# Design review: a nanobody against bacterial acyl carrier protein

The target is a bacterial acyl carrier protein, one of a family of small acidic proteins that carry growing acyl chains between enzymes.

Target sequence: MKETKQLLKDLKNLISKETGVSREEIALNSHFEEDLNIDTFEFANLMISVEEVFNVEINPEDIEKIKTVQNLLHFLEDNL

Starting nanobody (VHH): EVQLVESGGGLVQAGGSLRLSCVASGITRPLIYMAWYRQPPGNERDWVATIRRERTRYADSVKGRFTVSRDNAKNTLYLQMNSLEPEDTATYYCWDLGNDIWGQGTLVTVSS

Co-folded model of the target and the binder:
Amino acid sequence: MKETKQLLKDLKNLISKETGVSREEIALNSHFEEDLNIDTFEFANLMISVEEVFNVEINPEDIEKIKTVQNLLHFLEDNL
Amino acid sequence: EVQLVESGGGLVQAGGSLRLSCVASGITRPLIYMAWYRQPPGNERDWVATIRRERTRYADSVKGRFTVSRDNAKNTLYLQMNSLEPEDTATYYCWDLGNDIWGQGTLVTVSS
Repeated sequence: MKETKQLLKDLKNLISKETGVSREEIALNSHFEEDLNIDTFEFANLMISVEEVFNVEINPEDIEKIKTVQNLLHFLEDNL
Repeated sequence: EVQLVESGGGLVQAGGSLRLSCVASGITRPLIYMAWYRQPPGNERDWVATIRRERTRYADSVKGRFTVSRDNAKNTLYLQMNSLEPEDTATYYCWDLGNDIWGQGTLVTVSS
């Protein structure tokens, strides 16, 4: 979908901006910690930024399910 | 090393109030995503409330009765619990996402 493609683009831009990881290294199957080396503080900051930018709530139960970029994209698709 | 220590629990009658504190120590980075959880006797640990920077969120069961706040000068997270019900009886824990650590808990017992 055009909306999903734009959402992924926006998400990769935000991840890159908040963590310093280059957009080219960010793939759907990338694990935030294992593949992108995003530590728990950076992850917490990223989740707050996602909430602000996309106007969603990411509660603790949601955080437990968000390990990869694809997980976060799916969360956004379900809650936008 | 970051540590979280809860206090303020105790025995209170239904309709009463308590204020819980969670004091953080060993802080090297801001505590930007924190939560309160509770574990009723014989049950699983349930989410109660979060504070993300200055934004707060609450579980439906406590909305309007509980208020989370933070004093950054004291590195302390608070949970003001009003209009307490027997169903609020639980051990209350604080948690910090950024450090992925839990406090030891403080017991709240609400009698009818």

All structures and effects on binding described here come from a structure prediction model, not from experiments. Residues are numbered sequentially along each chain, without an antibody numbering scheme.

The starting design sits across the target helix running from T40 to E52 and the stretch that follows it. In CDR1, R29 and P30 rest on target F41, I32 lies along the helix, and Y33 reaches the backbone of target I58. The CDR2 arginines R52, R53 and R57 pair with target E51, E52 and E57, respectively. Binder Y37, W47, T50 and W95 surround target P60, while in CDR3, L97 touches target A44 and I63, and G98 meets the start of the helix.

Each mutant is built on, and compared with, the best design so far, called the baseline.

## The target helix and the loop beyond it

R53G removes a CDR2 side chain that hydrogen-bonds to target N45, lies against I48 and forms a salt bridge with E52. The swap is predicted to be beneficial and enters the baseline. G53 only grazes target I48, and binder Y33 loses its contact with that residue, but binder R55 gains a hydrogen bond to the backbone of target V56. Less bulk or more backbone freedom may let CDR2 settle in a way that outweighs the lost contacts.

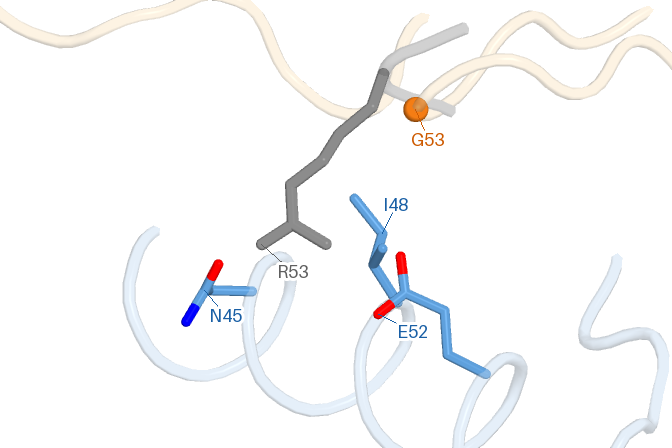
R53G beside target N45, I48 and E52, with the old side chain in gray, the new residue in orange and the target in blue. The close-ups each come from a single predicted structure, whose polar contacts are dashed; the text counts only contacts that most of the models share.

Y33F takes the hydroxyl off a CDR1 tyrosine that now hydrogen-bonds to the backbone of target I58 and touches P60. The modelled interface deteriorates sharply. F33 rests on target I63, while binder T50 loses target P60 and binder R52 loses its hydrogen bond to target N59. In this baseline, the hydroxyl seems to help hold the binder against the target loop.

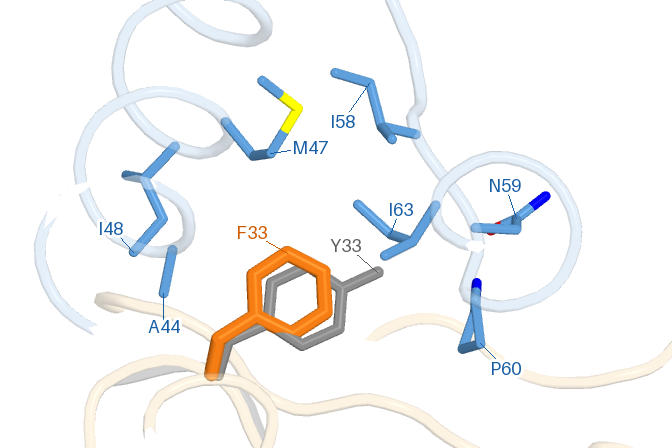
Y33F among target I48, I58, N59, P60 and I63.

## The start of the helix

G98A adds a methyl group to a CDR3 glycine whose backbone hydrogen-bonds to target T40 and F41. This is expected to reduce affinity greatly. The mutant has no reliable bound arrangement, so its contacts cannot be read. Such a close backbone approach probably leaves little room for a side chain.

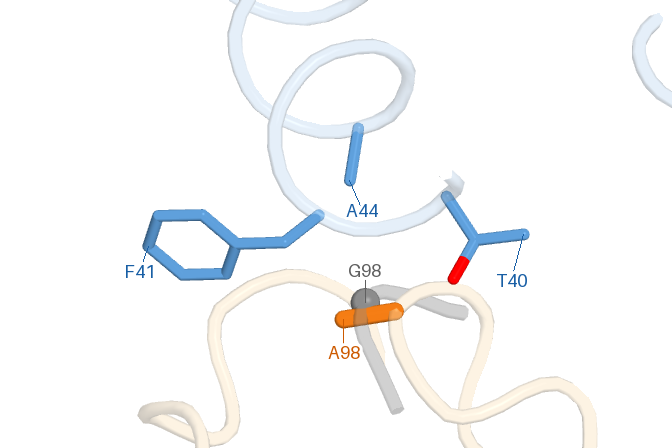
G98A near target T40, F41 and A44.

G98D puts a carboxylate on the same glycine, beside target T40 and F41. It is predicted to be strongly deleterious, and again the binder cannot be placed with confidence. Negative charge may suit this acidic target poorly, but since alanine also fails, the loss of glycine is the simpler explanation.

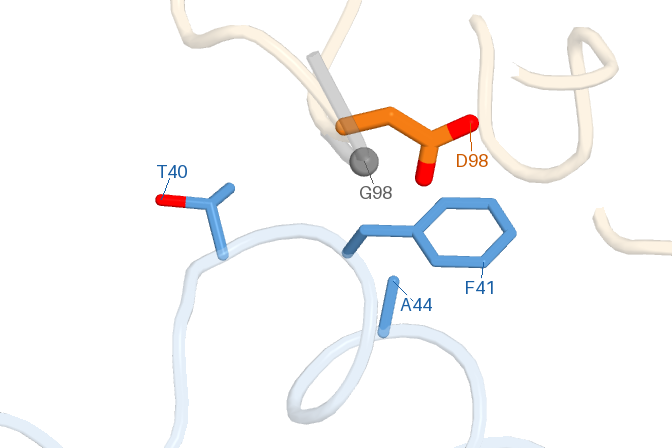
G98D near target T40, F41 and A44.

R29F+P30G changes neighbouring CDR1 residues that both touch target F41, with the arginine also forming a salt bridge to target D39. Predicted affinity falls steeply, and no dependable pose emerges. Exchanging rigid proline for glycine could loosen the loop, though that effect cannot be separated from the new aromatic ring's.

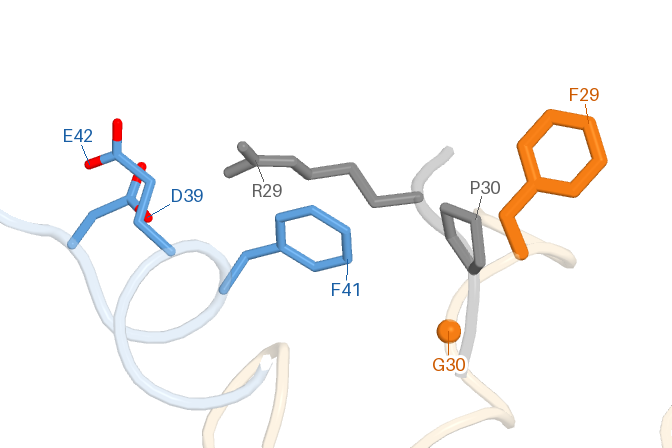
R29F+P30G laid onto the earlier design's pose, with target D39, F41 and E42.

Y33N+G98A shortens the tyrosine that contacts target I58 and P60 and enlarges the glycine that meets target T40 and F41. The pair is predicted to be highly deleterious, leaving the binder's position uncertain. G98A does as much on its own, so this mutant says little about asparagine at binder position 33.

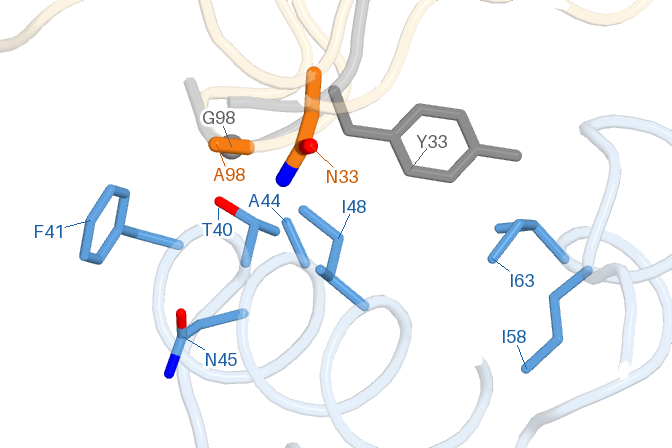
Y33N+G98A laid onto the earlier design's pose, with target T40, F41, I48, I58 and I63.

## Along the helix face to target E51

I32V+R52A trims two side chains. Binder I32 touches target F41, A44, N45 and I48, while binder R52 lies against target I48, pairs with E51 and hydrogen-bonds to N59 and the I58 backbone. The modelled interface improves, and both swaps are carried forward.

V32 keeps target A44 and I48, and A52 scarcely reaches the target. Binder R57 gives up its salt bridge with target E57 and takes over the links to E51 and the I58 backbone. Binder R55 gains a hydrogen bond to the target E51 backbone, while binder T50 leaves target P60. The neighbouring arginines appear to cover for R52, although neither swap can be credited alone.

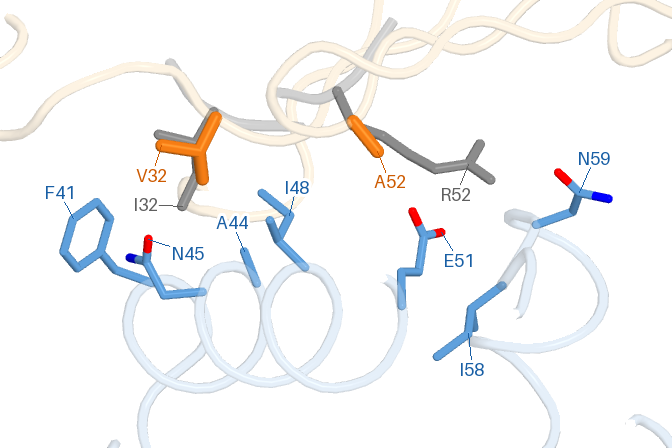
I32V+R52A with target F41, A44, N45, I48, E51, I58 and N59.

Y33V puts a short branched side chain in place of a tyrosine that now touches target I48, P60 and I63 and bonds to the I58 backbone. A large loss of affinity is expected. The model finds no convincing pose, plausibly because valine cannot fill the space that the ring occupies.

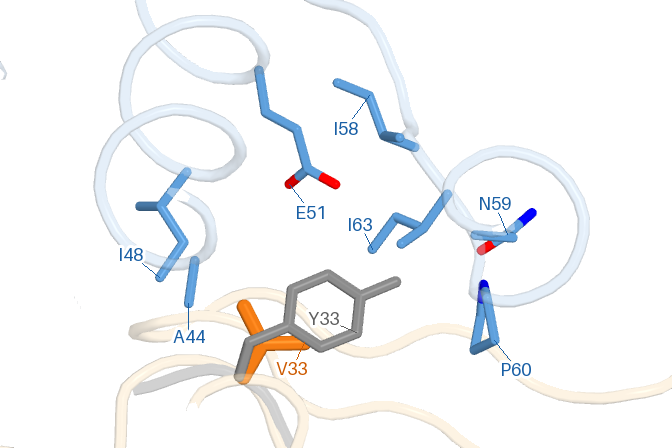
Y33V laid onto the earlier design's pose, with target I48, I58, P60 and I63.

G98N introduces a neutral polar side chain where the binder backbone bonds to target T40 and F41. The modelled interface deteriorates severely. N98 touches target A44, but the backbone hydrogen bonds disappear and binder Y33 loses target P60. Together with alanine and aspartate, this suggests that the site needs glycine's small size or its backbone flexibility.

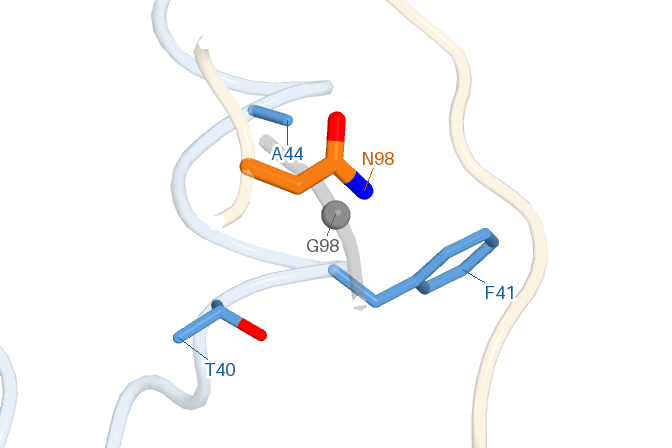
G98N near target T40, F41 and A44.

R57K keeps the charge of a CDR2 residue that pairs with target E51, leans on E57 and hydrogen-bonds to N59 and the I58 backbone. The swap is expected to reduce affinity. K57 retains these contacts except the bond to target N59, and binder Y33 loses target P60. Arginine's broad guanidinium group probably bridges several partners better than lysine's amine can.

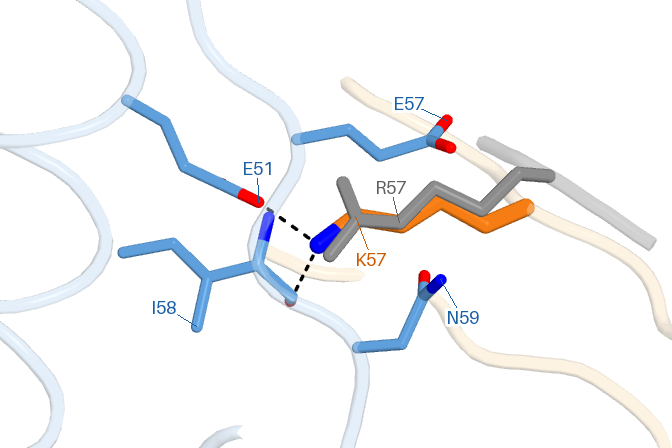
R57K with target E51, E57, I58 and N59.

Y33F is now made on the baseline carrying V32 and A52, where the tyrosine touches target I48, P60 and I63 and bonds to the I58 backbone. It is predicted to be strongly beneficial and joins the baseline. F33 lies against target M47, I48 and E51. Binder W95 gains target I63, binder L97 gains target F43, and binder R57 recovers its salt bridge with target E57. In exchange, binder W47 leaves target P60, and binder R55 and R57 lose their bonds to the backbone of target E51 and I58.

The same swap thus has opposite effects on two baselines that differ only by I32V+R52A. A likely reading is that the trimmed neighbours leave space for a nonpolar ring to settle against the helix once no hydroxyl ties it to the target loop.

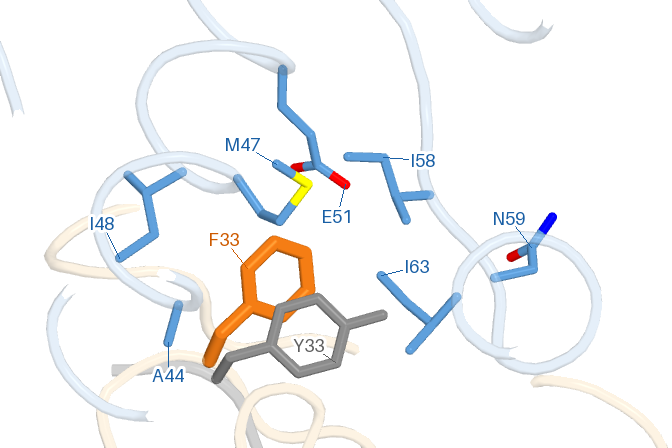
Y33F among target M47, I48, E51, I58 and I63.

## CDR2 and CDR3 on either side of the helix contact

G53Y places a large ring where glycine only brushes target I48. The swap is predicted to be very deleterious. The binder adopts a different pose, with Y53 against target K2. As glycine also outperforms arginine here, this part of CDR2 seems better off small and flexible.

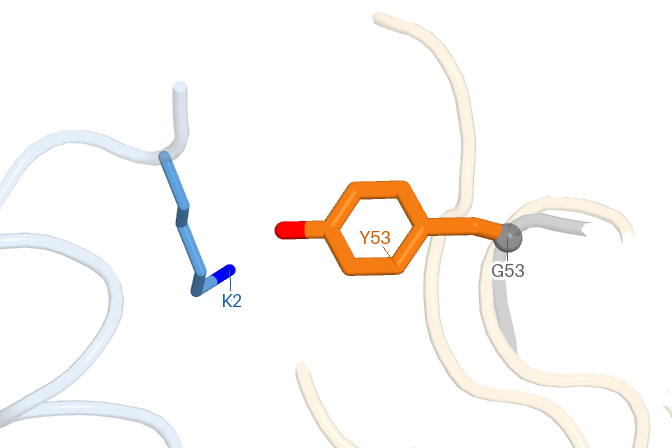
G53Y beside target K2, with the old binder laid onto the new pose.

A52E adds an acid at a position that makes only glancing contact with target I48 and E51. Predicted affinity drops markedly. The new glutamate rests on target I48 but sits close to target E51, so charge repulsion is the likely cause. Despite some gains elsewhere, binder F33 loses target M47 and E51, which suggests crowding as well.

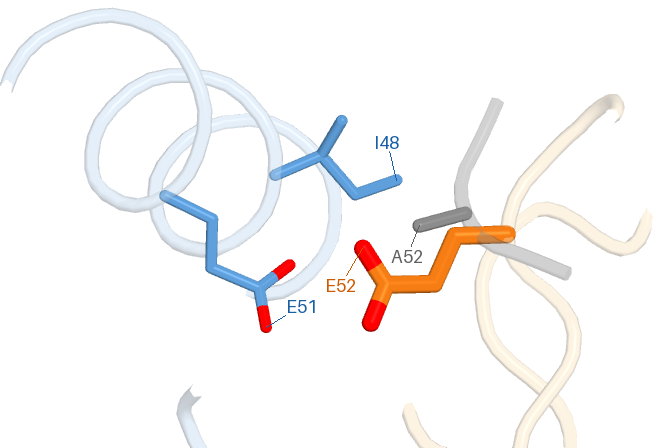
A52E facing target I48 and E51.

L97Y enlarges the CDR3 leucine nestled among target F43, A44, M47 and I63. The modelled interface deteriorates greatly. The pose shifts, with Y97 exchanging target M47 for T40. Binder F33 moves from target M47 toward P60 and I63, and binder P30 and V32 lose target F41 and A44, respectively. Tyrosine may be too long or too polar to fit this patch without displacing CDR1.

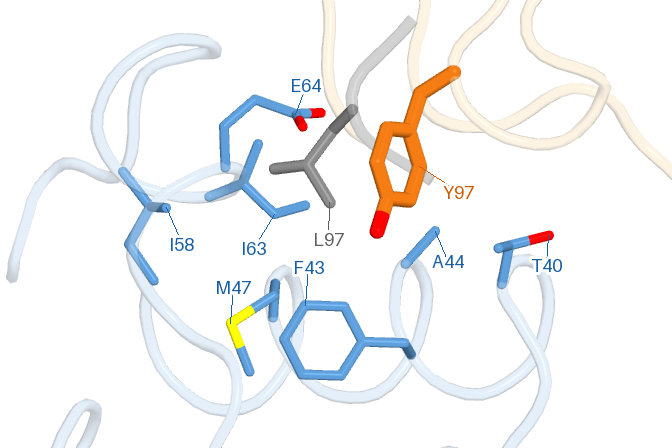
L97Y among target T40, F43, A44, M47 and I63.

## The acidic ends of the helix

R29M+N99Q replaces the arginine that pairs with target D39 and touches F41, and lengthens a CDR3 asparagine that rests on target T40. The combination is predicted to be neutral, and the baseline stands. M29 keeps target F41 without the salt bridge, Q99 adds a hydrogen bond to target T40, and binder P30 loses target F41. These changes may each be minor, or they may cancel.

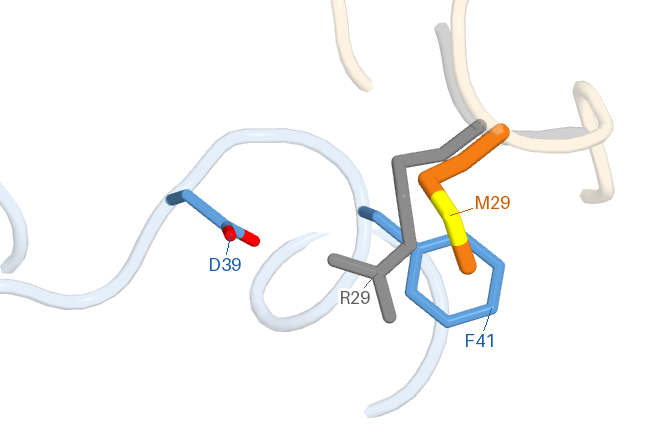
R29M beside target D39 and F41.

R55Q removes the charge from a CDR2 residue that forms salt bridges with target E51 and E52 and hydrogen-bonds to the I48 backbone. This is expected to reduce affinity drastically, and no trustworthy pose remains. Glutamine can donate hydrogen bonds, so arginine's charge and reach are probably what this acidic patch requires.

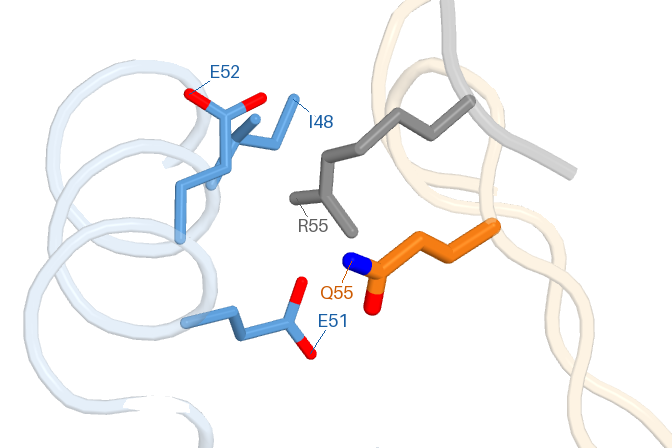
R55Q with target I48, E51 and E52.

R29H+P30T alters both CDR1 residues on target F41, including the partner of target D39. Predicted affinity is essentially unchanged, and neither swap is kept. H29 stays against target F41 with no salt bridge, while T30 hardly meets it. Proline therefore seems dispensable, at least in this pairing.

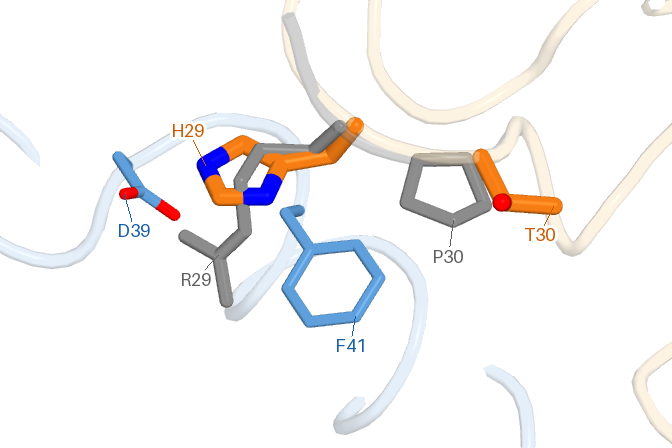
R29H+P30T beside target D39 and F41.

R29S substitutes a small polar residue for the arginine that contacts target D39 and F41. The modelled interface is about as good as before, so R29 stays. Serine still touches target F41. This single swap suggests that the salt bridge adds little, as is common for ion pairs at the edge of an interface.

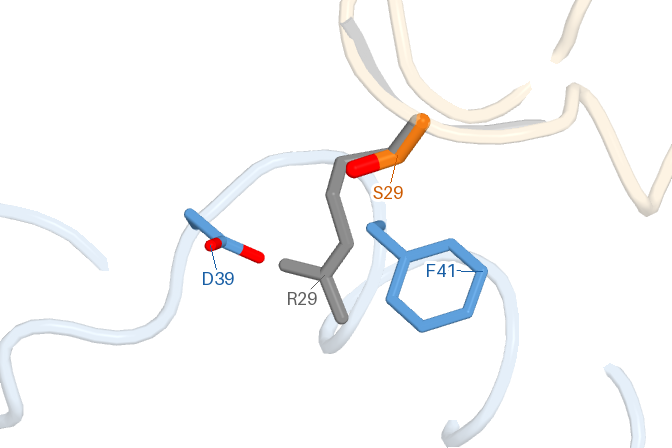
R29S beside target D39 and F41.

P30E puts an acid in place of the proline resting on target F41. It is predicted to be strongly deleterious. E30 keeps that contact, but binder V32 moves from target A44 to F41, and binder W95 and N99 lose target I63 and T40, respectively. Binder R57 and G98 regain hydrogen bonds, so the contacts give no clear explanation. Negative charge near target D39 is one possibility.

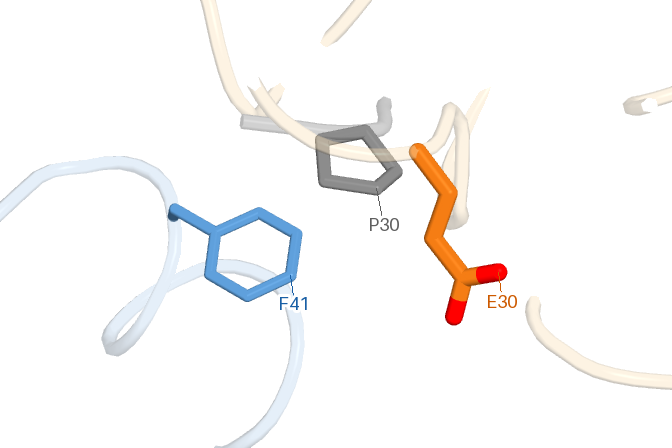
P30E against target F41.

## The whole interface

The best design carries I32V+Y33F+R52A+R53G. Its modelled interface is confident, and it is predicted to bind far better than the starting design.

Final sequence: EVQLVESGGGLVQAGGSLRLSCVASGITRPLVFMAWYRQPPGNERDWVATIAGERTRYADSVKGRFTVSRDNAKNTLYLQMNSLEPEDTATYYCWDLGNDIWGQGTLVTVSS

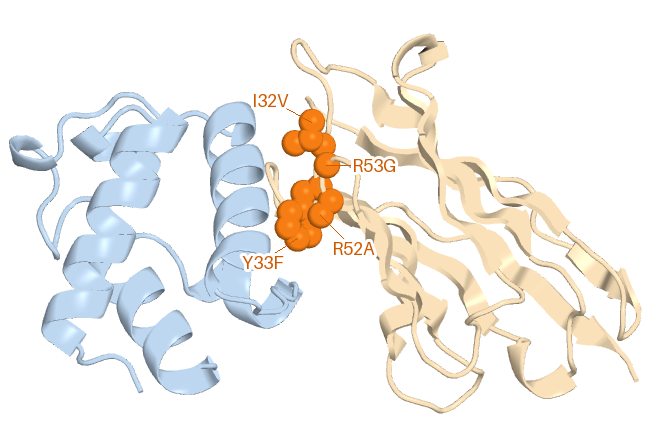
The final complex, with the target in pale blue, the binder in pale orange and the side chains that differ from the start as orange spheres.

The predictions favor a closely fitted nonpolar centre over target A44, M47, I48 and I63. On the binder, this means leucine rather than tyrosine at 97 and an aromatic ring at 33. Phenylalanine is preferred there alongside V32 and A52, and tyrosine alongside I32 and R52, so these positions are best judged together. Binder Y37, W95 and W102 cover target P60, though no mutant tests them.

Around target E51, E52 and E57, the predictions favor arginines at binder positions 55 and 57, with small residues at 52 and 53. Placement of positive charge appears to matter more than its amount. Glycine is favored at binder position 98, although it was tested only on earlier baselines and its original hydrogen bonds are absent from the final model. Binder position 29 is comparatively tolerant.

The changes to avoid, as predicted, are acids at binder positions 30 and 52, bulk at 53, a side chain at 98, the R29F+P30G pair, and loss of the ring at 33 or of the arginines at 55 and 57.